Nanobody substitutions against the twitching motility protein PilT

The nanobody covered a mostly helical surface of the twitching motility protein PilT from Persicobacter, where leucines, isoleucines and aromatic side chains lay among charged ones. Because the structures and outcomes here were computed rather than measured, every effect on binding should be read as a prediction.

Target sequence, possibly one domain of the protein: MDRIFLDTNVVLDLLLKRKEFLTDAIRLFTLIEYKKIEAVVCPVTYTTASYFLSREKYQNQDELFTWLSILLKTAVVDGEIIQKALHSKFRDFEDSVQHQCAINEGCKVIITRNRKYFQHALLPVMLPKEYLASLEK

Starting nanobody: QVKLQESGGGLVQPGGSLRLSCASSVPLSDFARMGWYRQAPGKQRELVAGIYDDGDTTYADSVKGRFTISRDDAKNTVFLQMNSLTTEDTAVYYCNARDLEGTVLQLYWGQGTQVTVSS

Predicted structure:
């Protein structure tokens, strides 16, 4: 079973029904729901999602996060992860922390819409569409 | 407000069958997908079966060939037919639905129904 890391924005594509990306997000989450792949997220994914859902006046965040916590493994972020993130070449600190989480959890690949922001990653980086295409063989 | 109510749980012997029902307070056409999850003692809740608004179904590997999900739109009800039950199927079974409309994904959970498979 492949273990993958999901960038926060990929999760937000599903939650906020972002039109251009929603089809691929649904396909990814279907594979996760039926345990065809394992997916890992950083705890920041939840705090960021909470912020955006609050701006949408969404009332049932707990039910949505319960569902996500069933489907996704949440990485541990401790002081060691933070120190490693601080000593990286990543431009964006949140992306650096996500990268360290992916490494620490033994993820095969990082899934993100913004390959540029992960250009210094030590793991393969794929767009959702690219990853899904790689499974069709 | 959307409400989901499960029924049909109970005690059954290994090899037996049960049929679970999930009644919705709104038309099933309001949902993109409905499904059944289960949670065994000491374990995380897991997906068992799903049914999409176009009728497509999916199943966890552990229940394929034994369980069947179906829907009756006239009754606003989704069913899970469970055959050839084993003690490993003992769990609380939850109905879940995902909305079709809106700008943010909405999820609804039922309260759960207990299924116990025991000699």
């Amino acid at each position: 079973m492949d273990r993958i890391f999901l960038d926060t924005n990929v999760v937000l594509d599903l939650l906020l029904k972002r039109k251009e990306f929603l089809t691929d997000a649904i396909r990814l989450f279907t594979l996760i729901e039926y345990k065809k792949i394992e997916a890992v997220v950083c705890p920041v994914t939840y705090t960021t999602a909470s912020y955006f859902l609050s701006r949408e006046k969404y009332q049932n965040q707990d039910e949505l996060f319960t569902w996500l916590s069933i489907l996704l493994k949440t990485a541990v972020v401790d002081g060691e992860i933070i120190q490693k993130a601080l000593h990286s070449k990543f431009r964006d600190f949140e992306d650096s922390v996500q990268h360290q989480c992916a490494i620490n959890e033994g993820c095969k690949v990082i899934i993100t819409r913004n390959r540029k922001y992960f250009q210094h990653a030590l793991l393969p980086v794929m767009l959702p569409k690219e990853y899904l295409a790689s499974l069709e063989k | 407000q959307v409400k989901l109510q499960e029924s049909g749980g109970g005690l059954v012997q290994p090899g037996g069958s049960l049929r679970l029902s999930c009644a919705s307070s709104v038309p099933l056409s309001d949902f993109a997908r409905m499904g059944w999850y289960r949670q065994a003692p000491g374990k995380q809740r897991e997906l068992v079966a799903g049914i999409y608004d176009d009728g497509d179904t999916t199943y966890a590997d552990s229940v394929k060939g034994r369980f069947t999900i179906s829907r009756d739109d006239a009754k606003n009800t989704v069913f899970l037919q469970m055959n050839s039950l084993t003690t490993e199927d003992t769990a609380v079974y939850y109905c879940n639905a995902r909305d079709l409309e809106g700008t943010v994904l909405q999820l609804y959970w039922g309260q759960g129904t207990q299924v116990t498979v025991s000699s």

Residues are numbered sequentially along each chain, without an antibody numbering scheme. In the starting model, the binder's CDR3 placed L105 against target L14, L15, K17 and W67, and L107 against target L64 and W67. Framework residues Y37 and W109 also met that tryptophan. Binder R33, in CDR1, formed a salt bridge with target E33, while CDR2 hydrogen-bonded to target T30 and Y34. Each variant was made from the best design so far, called the incumbent, and compared with it.

T58V with R98E: predicted binding deteriorated relative to the starting design, which remained the incumbent. Binder T58, in CDR2, had hydrogen-bonded to and rested against target Y34, while R98, in CDR3, lay against target W67. Valine removed a hydroxyl and glutamate reversed a charge. The variant could not be placed reliably on the target, and either substitution could have been responsible.

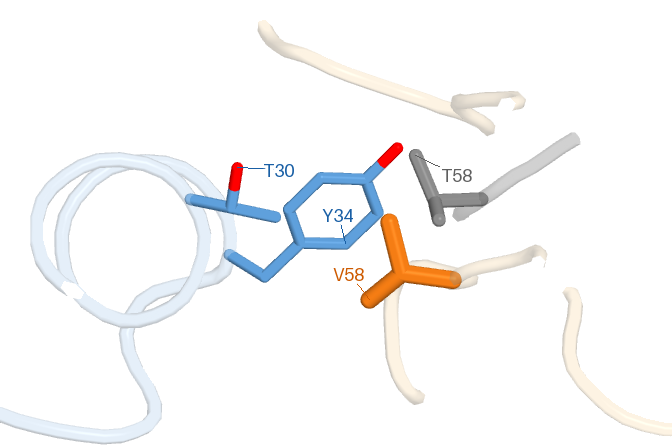
T58V beside target T30 and Y34, with the old side chain in gray, the new one in orange and target residues in blue. Only one of the repeated predictions is pictured each time, with dashes for its possible hydrogen bonds; the text goes by what most predictions agree on, which may be fewer bonds.

For D99G, predicted binding went up, and the variant became the incumbent. The CDR3 aspartate had formed a salt bridge with target K17, whereas glycine made no lasting contact. A backbone hydrogen bond to K17 shifted from binder E101 to G102, and binder Y37 lost its packing against target W67. These contacts alone did not explain the gain, though glycine may have let the loop adopt a more suitable backbone shape.

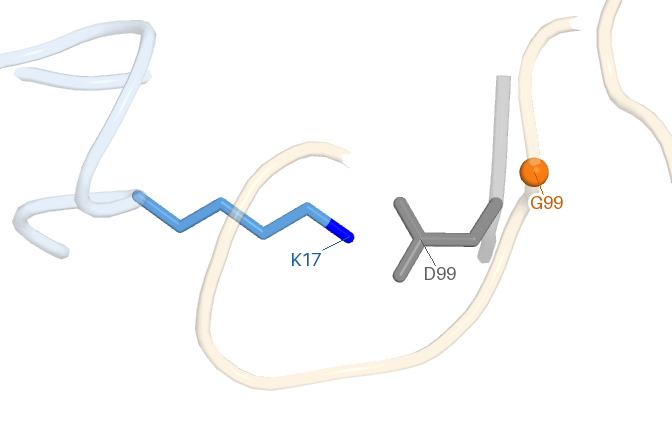
D99G shown with target K17.

L100S was expected to weaken binding greatly and was not kept. In the incumbent, this CDR3 leucine hydrogen-bonded to target K17 through its backbone. Serine could in principle make the same bond, yet the model settled on no dependable arrangement of the complex. The leucine side chain may have supported the loop or provided hydrophobic cover that a small polar residue could not.

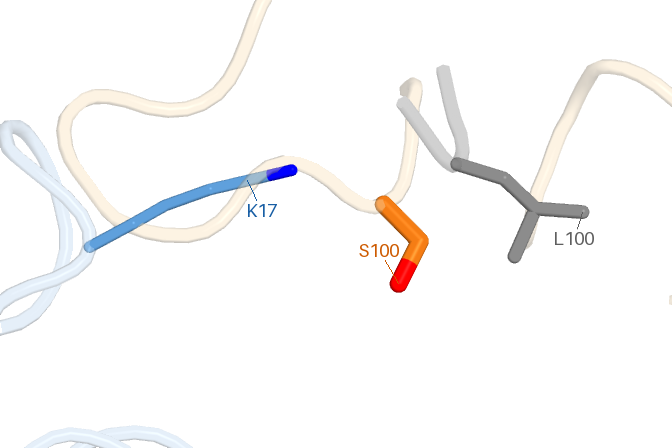
L100S laid onto the earlier design's pose, near target K17.

With R33Y in place, the modelled binder underperformed the incumbent, so the arginine stayed. Binder R33 had lain against target E33 and formed a salt bridge with it. Tyrosine offered bulk and a hydroxyl but no positive charge to pair with the carboxylate. Loss of that pairing was a plausible cause, although the variant's position on the target was too uncertain to show it.

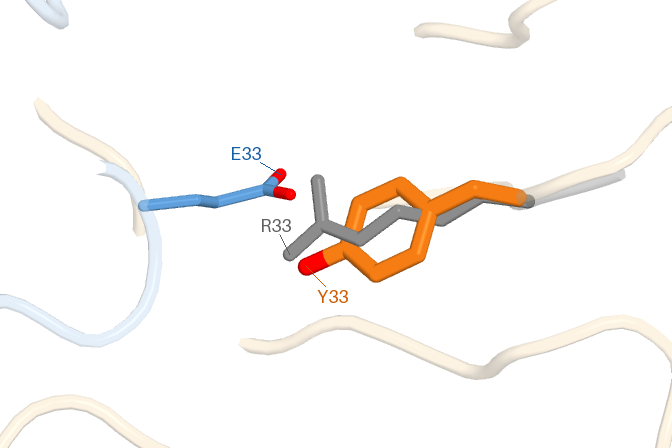
R33Y superimposed on the earlier design's pose, with target E33.

The L107R variant was predicted to bind far less tightly than the incumbent and was set aside. Binder L107, late in CDR3, had nestled against target L64 and W67, a nonpolar helical surface well suited to leucine. No trustworthy complex emerged with arginine, probably because a long, charged side chain was costly to bury there.

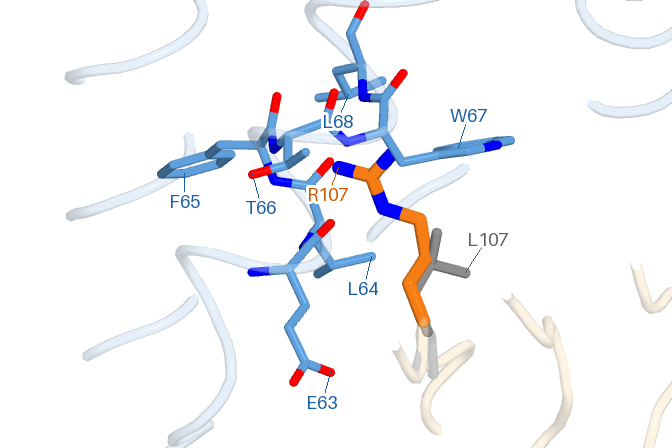
L107R laid onto the earlier design's pose, beside target E63 through L68.

V104F: computed binding deteriorated sharply, and the incumbent stood. The CDR3 valine had fitted against target L53, E56 and Y58. Phenylalanine preserved the hydrophobic character but added a large, rigid ring, and the binder no longer docked convincingly. This suggested that size and shape mattered at the site, and that hydrophobicity alone was not enough.

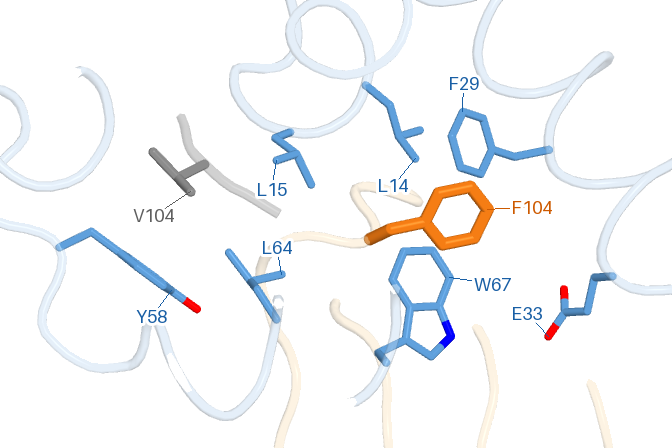
V104F overlaid on the earlier design's pose, with target residues including L14, L15, Y58 and W67.

For V104Y with L107K, predicted binding went down steeply, and neither was kept. The pair put an aromatic ring where binder V104 had met target L53, E56 and Y58, and a charge where binder L107 had met target L64 and W67. New contacts could not be assigned with confidence, nor the two effects separated, but the result agreed with the earlier single substitutions at these positions.

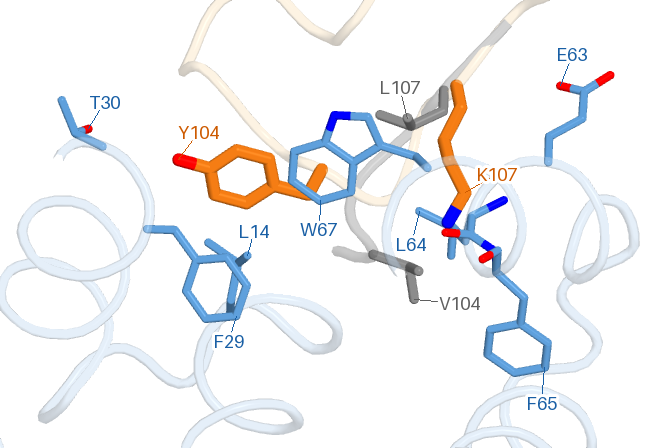
V104Y and L107K laid onto the earlier design's pose, with target residues including L14, E63, L64 and W67.

T103N was expected to leave binding about as it was, so the incumbent kept its threonine. Both residues at this CDR3 position only grazed target L15, L16, K17 and E56. Exchanging one small polar side chain for another probably mattered little where contact was so light.

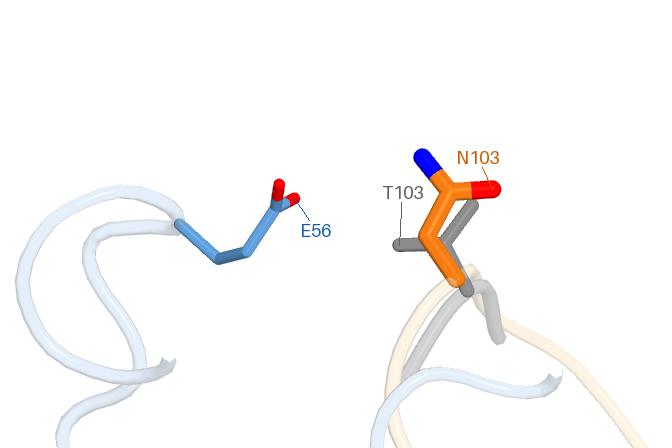
T103N shown with target E56.

With Q106P in place, the binder was predicted to fall far short of the incumbent, which was retained. Binder Q106 had leaned on target Y58 and sat between the CDR3 leucines L105 and L107. Proline restricts the backbone and removes its amide hydrogen, so it may have distorted the segment that presented both leucines. The variant had no well-defined placement in which to check this.

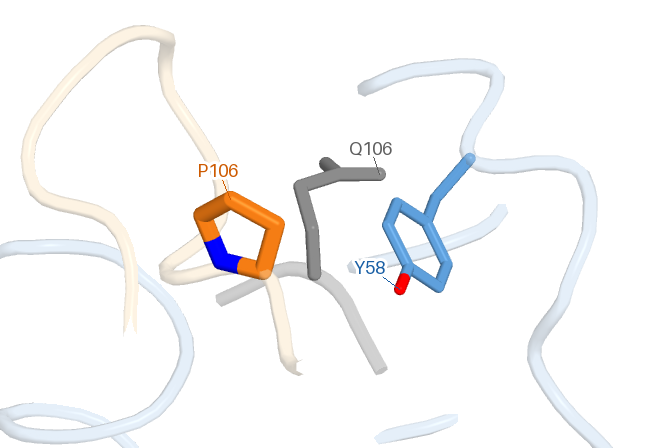
Q106P shown with target Y58.

The variant combining R33Y and L105F bound less tightly than the incumbent in the prediction and was dropped. Binder L105 had packed against target L14, L15 and W67, with its backbone hydrogen-bonded to target Y58 and to the backbone of L15. Phenylalanine may have crowded that site, but the binding mode was unresolved. R33Y, which removed the charge paired with target E33, had already been unfavorable alone, so the loss could not be pinned on L105F.

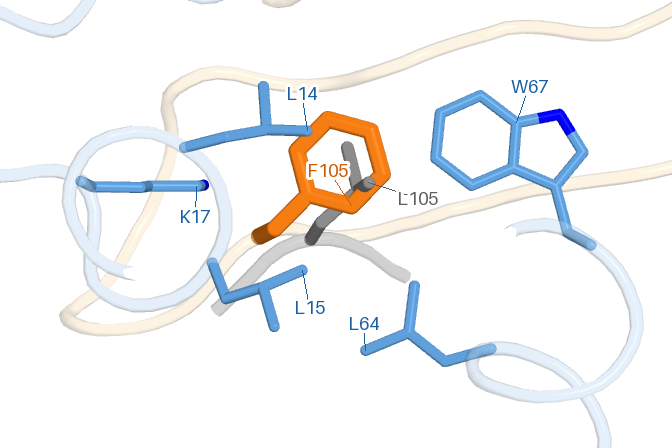
L105F among target L14, L15, K17, L64 and W67.

L105Y: modelled binding deteriorated severely, and the leucine stayed. This time the position changed alone, and no credible docking resulted. A wider ring with a polar hydroxyl probably suited the nonpolar patch of target L14, L15 and W67 poorly. Any displacement could also have strained the backbone hydrogen bonds that binder L105 had made to target L15 and Y58.

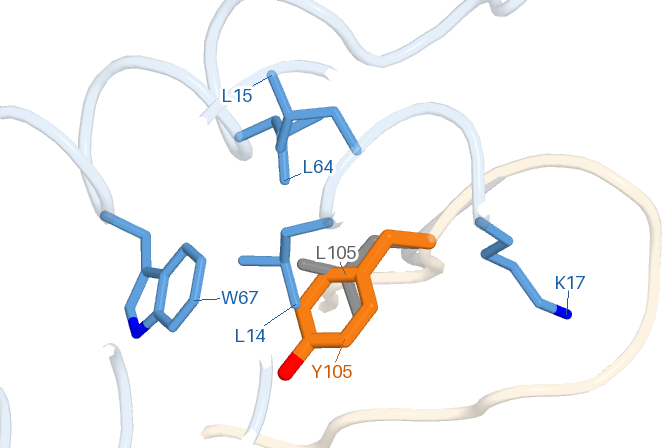
L105Y among target L14, L15, K17, L64 and W67.

For D56L, predicted binding went down, leaving the incumbent unchanged. Binder D56, in CDR2, had hydrogen-bonded to target Y34. Leucine has a similar branched outline, but its side chain cannot accept a hydrogen bond. That may have accounted for the decline, although the variant's own contacts remained uncertain.

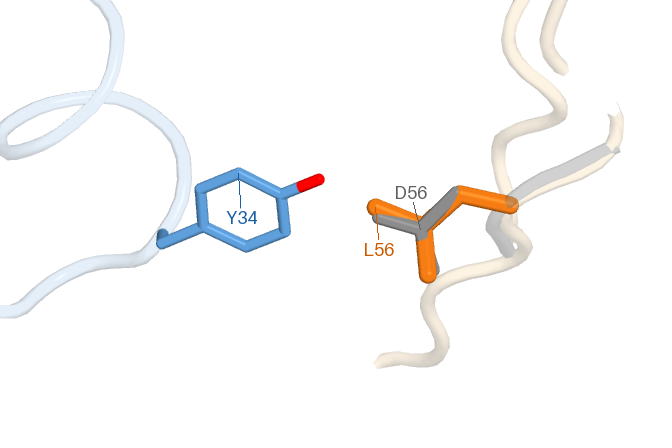
D56L superimposed on the earlier design's pose, near target Y34.

A32Y was expected to improve binding, and it joined D99G in the new incumbent. The CDR1 alanine had made no persistent contact, whereas tyrosine reached target I26 and packed against it. Elsewhere, binder Y52 gained a hydrogen bond to target T30, binder R98 met target W67, and binder L100 met target K17. The ring seemed to take up unused hydrophobic surface, and may have helped the neighboring loops settle.

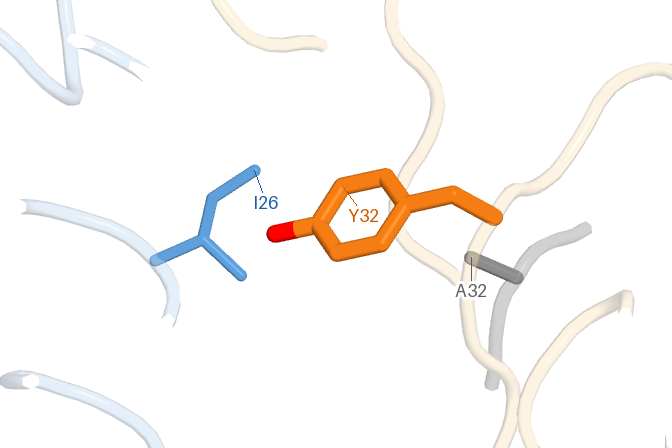
A32Y shown with target I26.

With T58S and Q106A in place, the modelled binder underperformed the incumbent, and the pair was not adopted. Binder S58 still lay against target Y34 but lacked threonine's hydrogen bond, and A106 gave up glutamine's faint contact with target Y58. Binder L105 lost its backbone hydrogen bond to target Y58, while binder L107 lost packing with target E63 and binder W109 lost its bond to the E63 backbone. New contacts from binder Y52 to target T30 and from binder E101 to target K17 apparently did not compensate. The losses clustered around binder position 106, but neither substitution was tested alone.

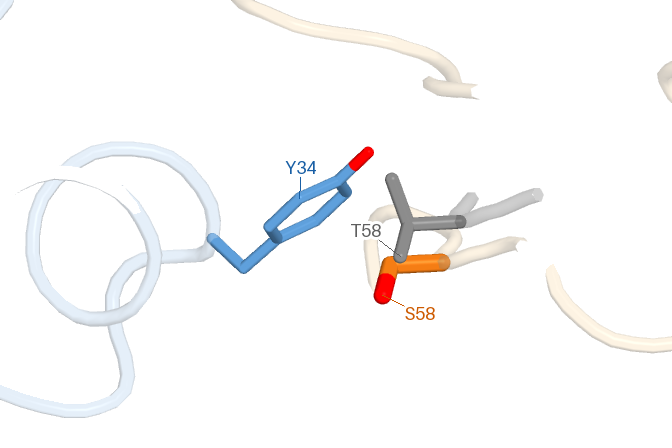
T58S shown with target Y34.

The variant carrying Y52F and T58S was predicted to bind more tightly than the incumbent and replaced it. In CDR2, F52 packed against target T30 where tyrosine had made a hydrogen bond, a reasonable exchange because threonine offers a methyl group as well as a hydroxyl. Binder S58 stayed against target Y34, now with a backbone hydrogen bond, and binder L100 gained contact with target L22. Since T58S had also appeared in an unfavorable pair, it was tempting to credit Y52F, but no variant isolated it.

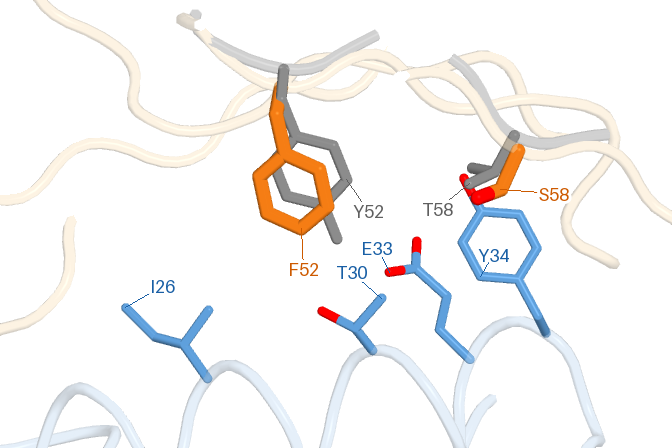
Y52F and T58S with target I26, T30, E33 and Y34.

Q106R: predicted binding deteriorated greatly, and the glutamine was retained. Arginine packed against target Y58, which glutamine had only brushed, and binder V104 gained contact with target L16. However, binder L100 left target L22, and binder L107 and W109 again lost their respective packing and backbone-directed hydrogen bond at target E63. Those last losses had also accompanied the pair containing Q106A, suggesting that glutamine helped seat the end of CDR3 despite touching the target so little.

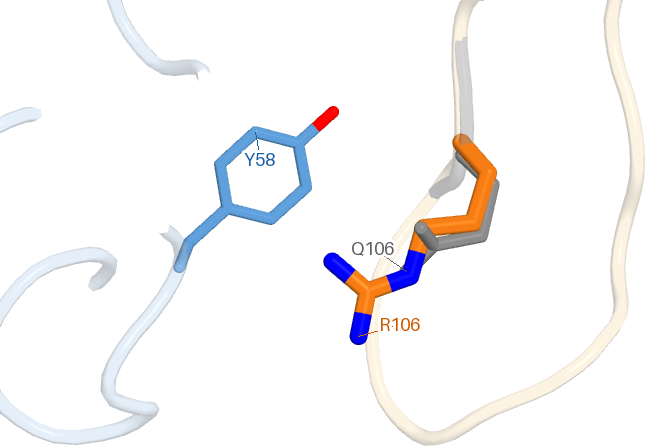
Q106R shown with target Y58.

For R98W with L100S, computed binding went down, and the incumbent held. Binder R98 had formed a salt bridge with target E33 and lain against W67. Tryptophan spread across target L14, I26, E33 and W67 but gave up the charge pair. Binder S100 kept the backbone hydrogen bond to target K17 while losing leucine's packing against K17 and L22. Binder Y32, F52 and S58 gained contacts, but binder R33 parted from target Y34 and binder Y37 from target I70. L100S alone had been strongly unfavorable in an earlier incumbent, so the effect of R98W itself remained open.

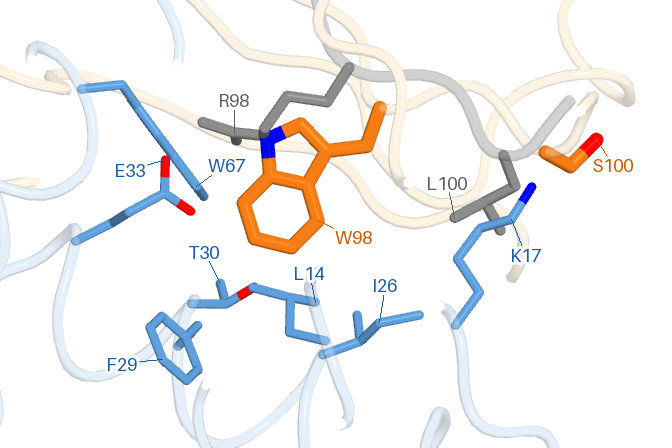
R98W and L100S with target residues including L14, K17, I26, E33 and W67.

The best design overall carried A32Y, Y52F, T58S and D99G. It was predicted to bind far better than the starting nanobody, and its interface was modelled with confidence.

Final nanobody: QVKLQESGGGLVQPGGSLRLSCASSVPLSDFYRMGWYRQAPGKQRELVAGIFDDGDTSYADSVKGRFTISRDDAKNTVFLQMNSLTTEDTAVYYCNARGLEGTVLQLYWGQGTQVTVSS

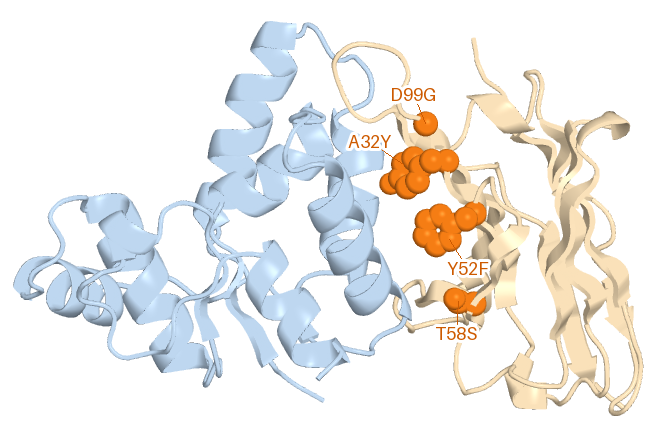
The whole final complex, with the target in pale blue, the binder in pale orange and the side chains that differ from the start as orange spheres.

The predictions favored a binder with compact aliphatic side chains along CDR3: V104 against target L53, E56 and Y58, L105 against target L14, L15 and W67, and L107 against target E63, L64 and W67. Framework Y37, R45, L47 and W109 extended the interface over target E33, Y34, W67 and I70, though none was varied. The loop did best with glycine at 99, leucine at 100 near target K17 and L22, and glutamine at 106, while position 103 accepted either threonine or asparagine.

Along the target helix running through I26, T30, E33 and Y34, the models preferred tyrosine at binder position 32, arginine at 33, aspartate at 56, and phenylalanine at 52 together with serine at 58. Binder R98 supplied further positive charge beside target E33, but was only ever replaced within a pair. The predictions argued against aromatic rings at binder positions 104 and 105, positive charge at 107, proline or arginine at 106, serine at 100, and giving up the charged side chains at 33 and 56. Added bulk was favored where a small residue had left target surface unused, and generally disfavored where the fit was already close.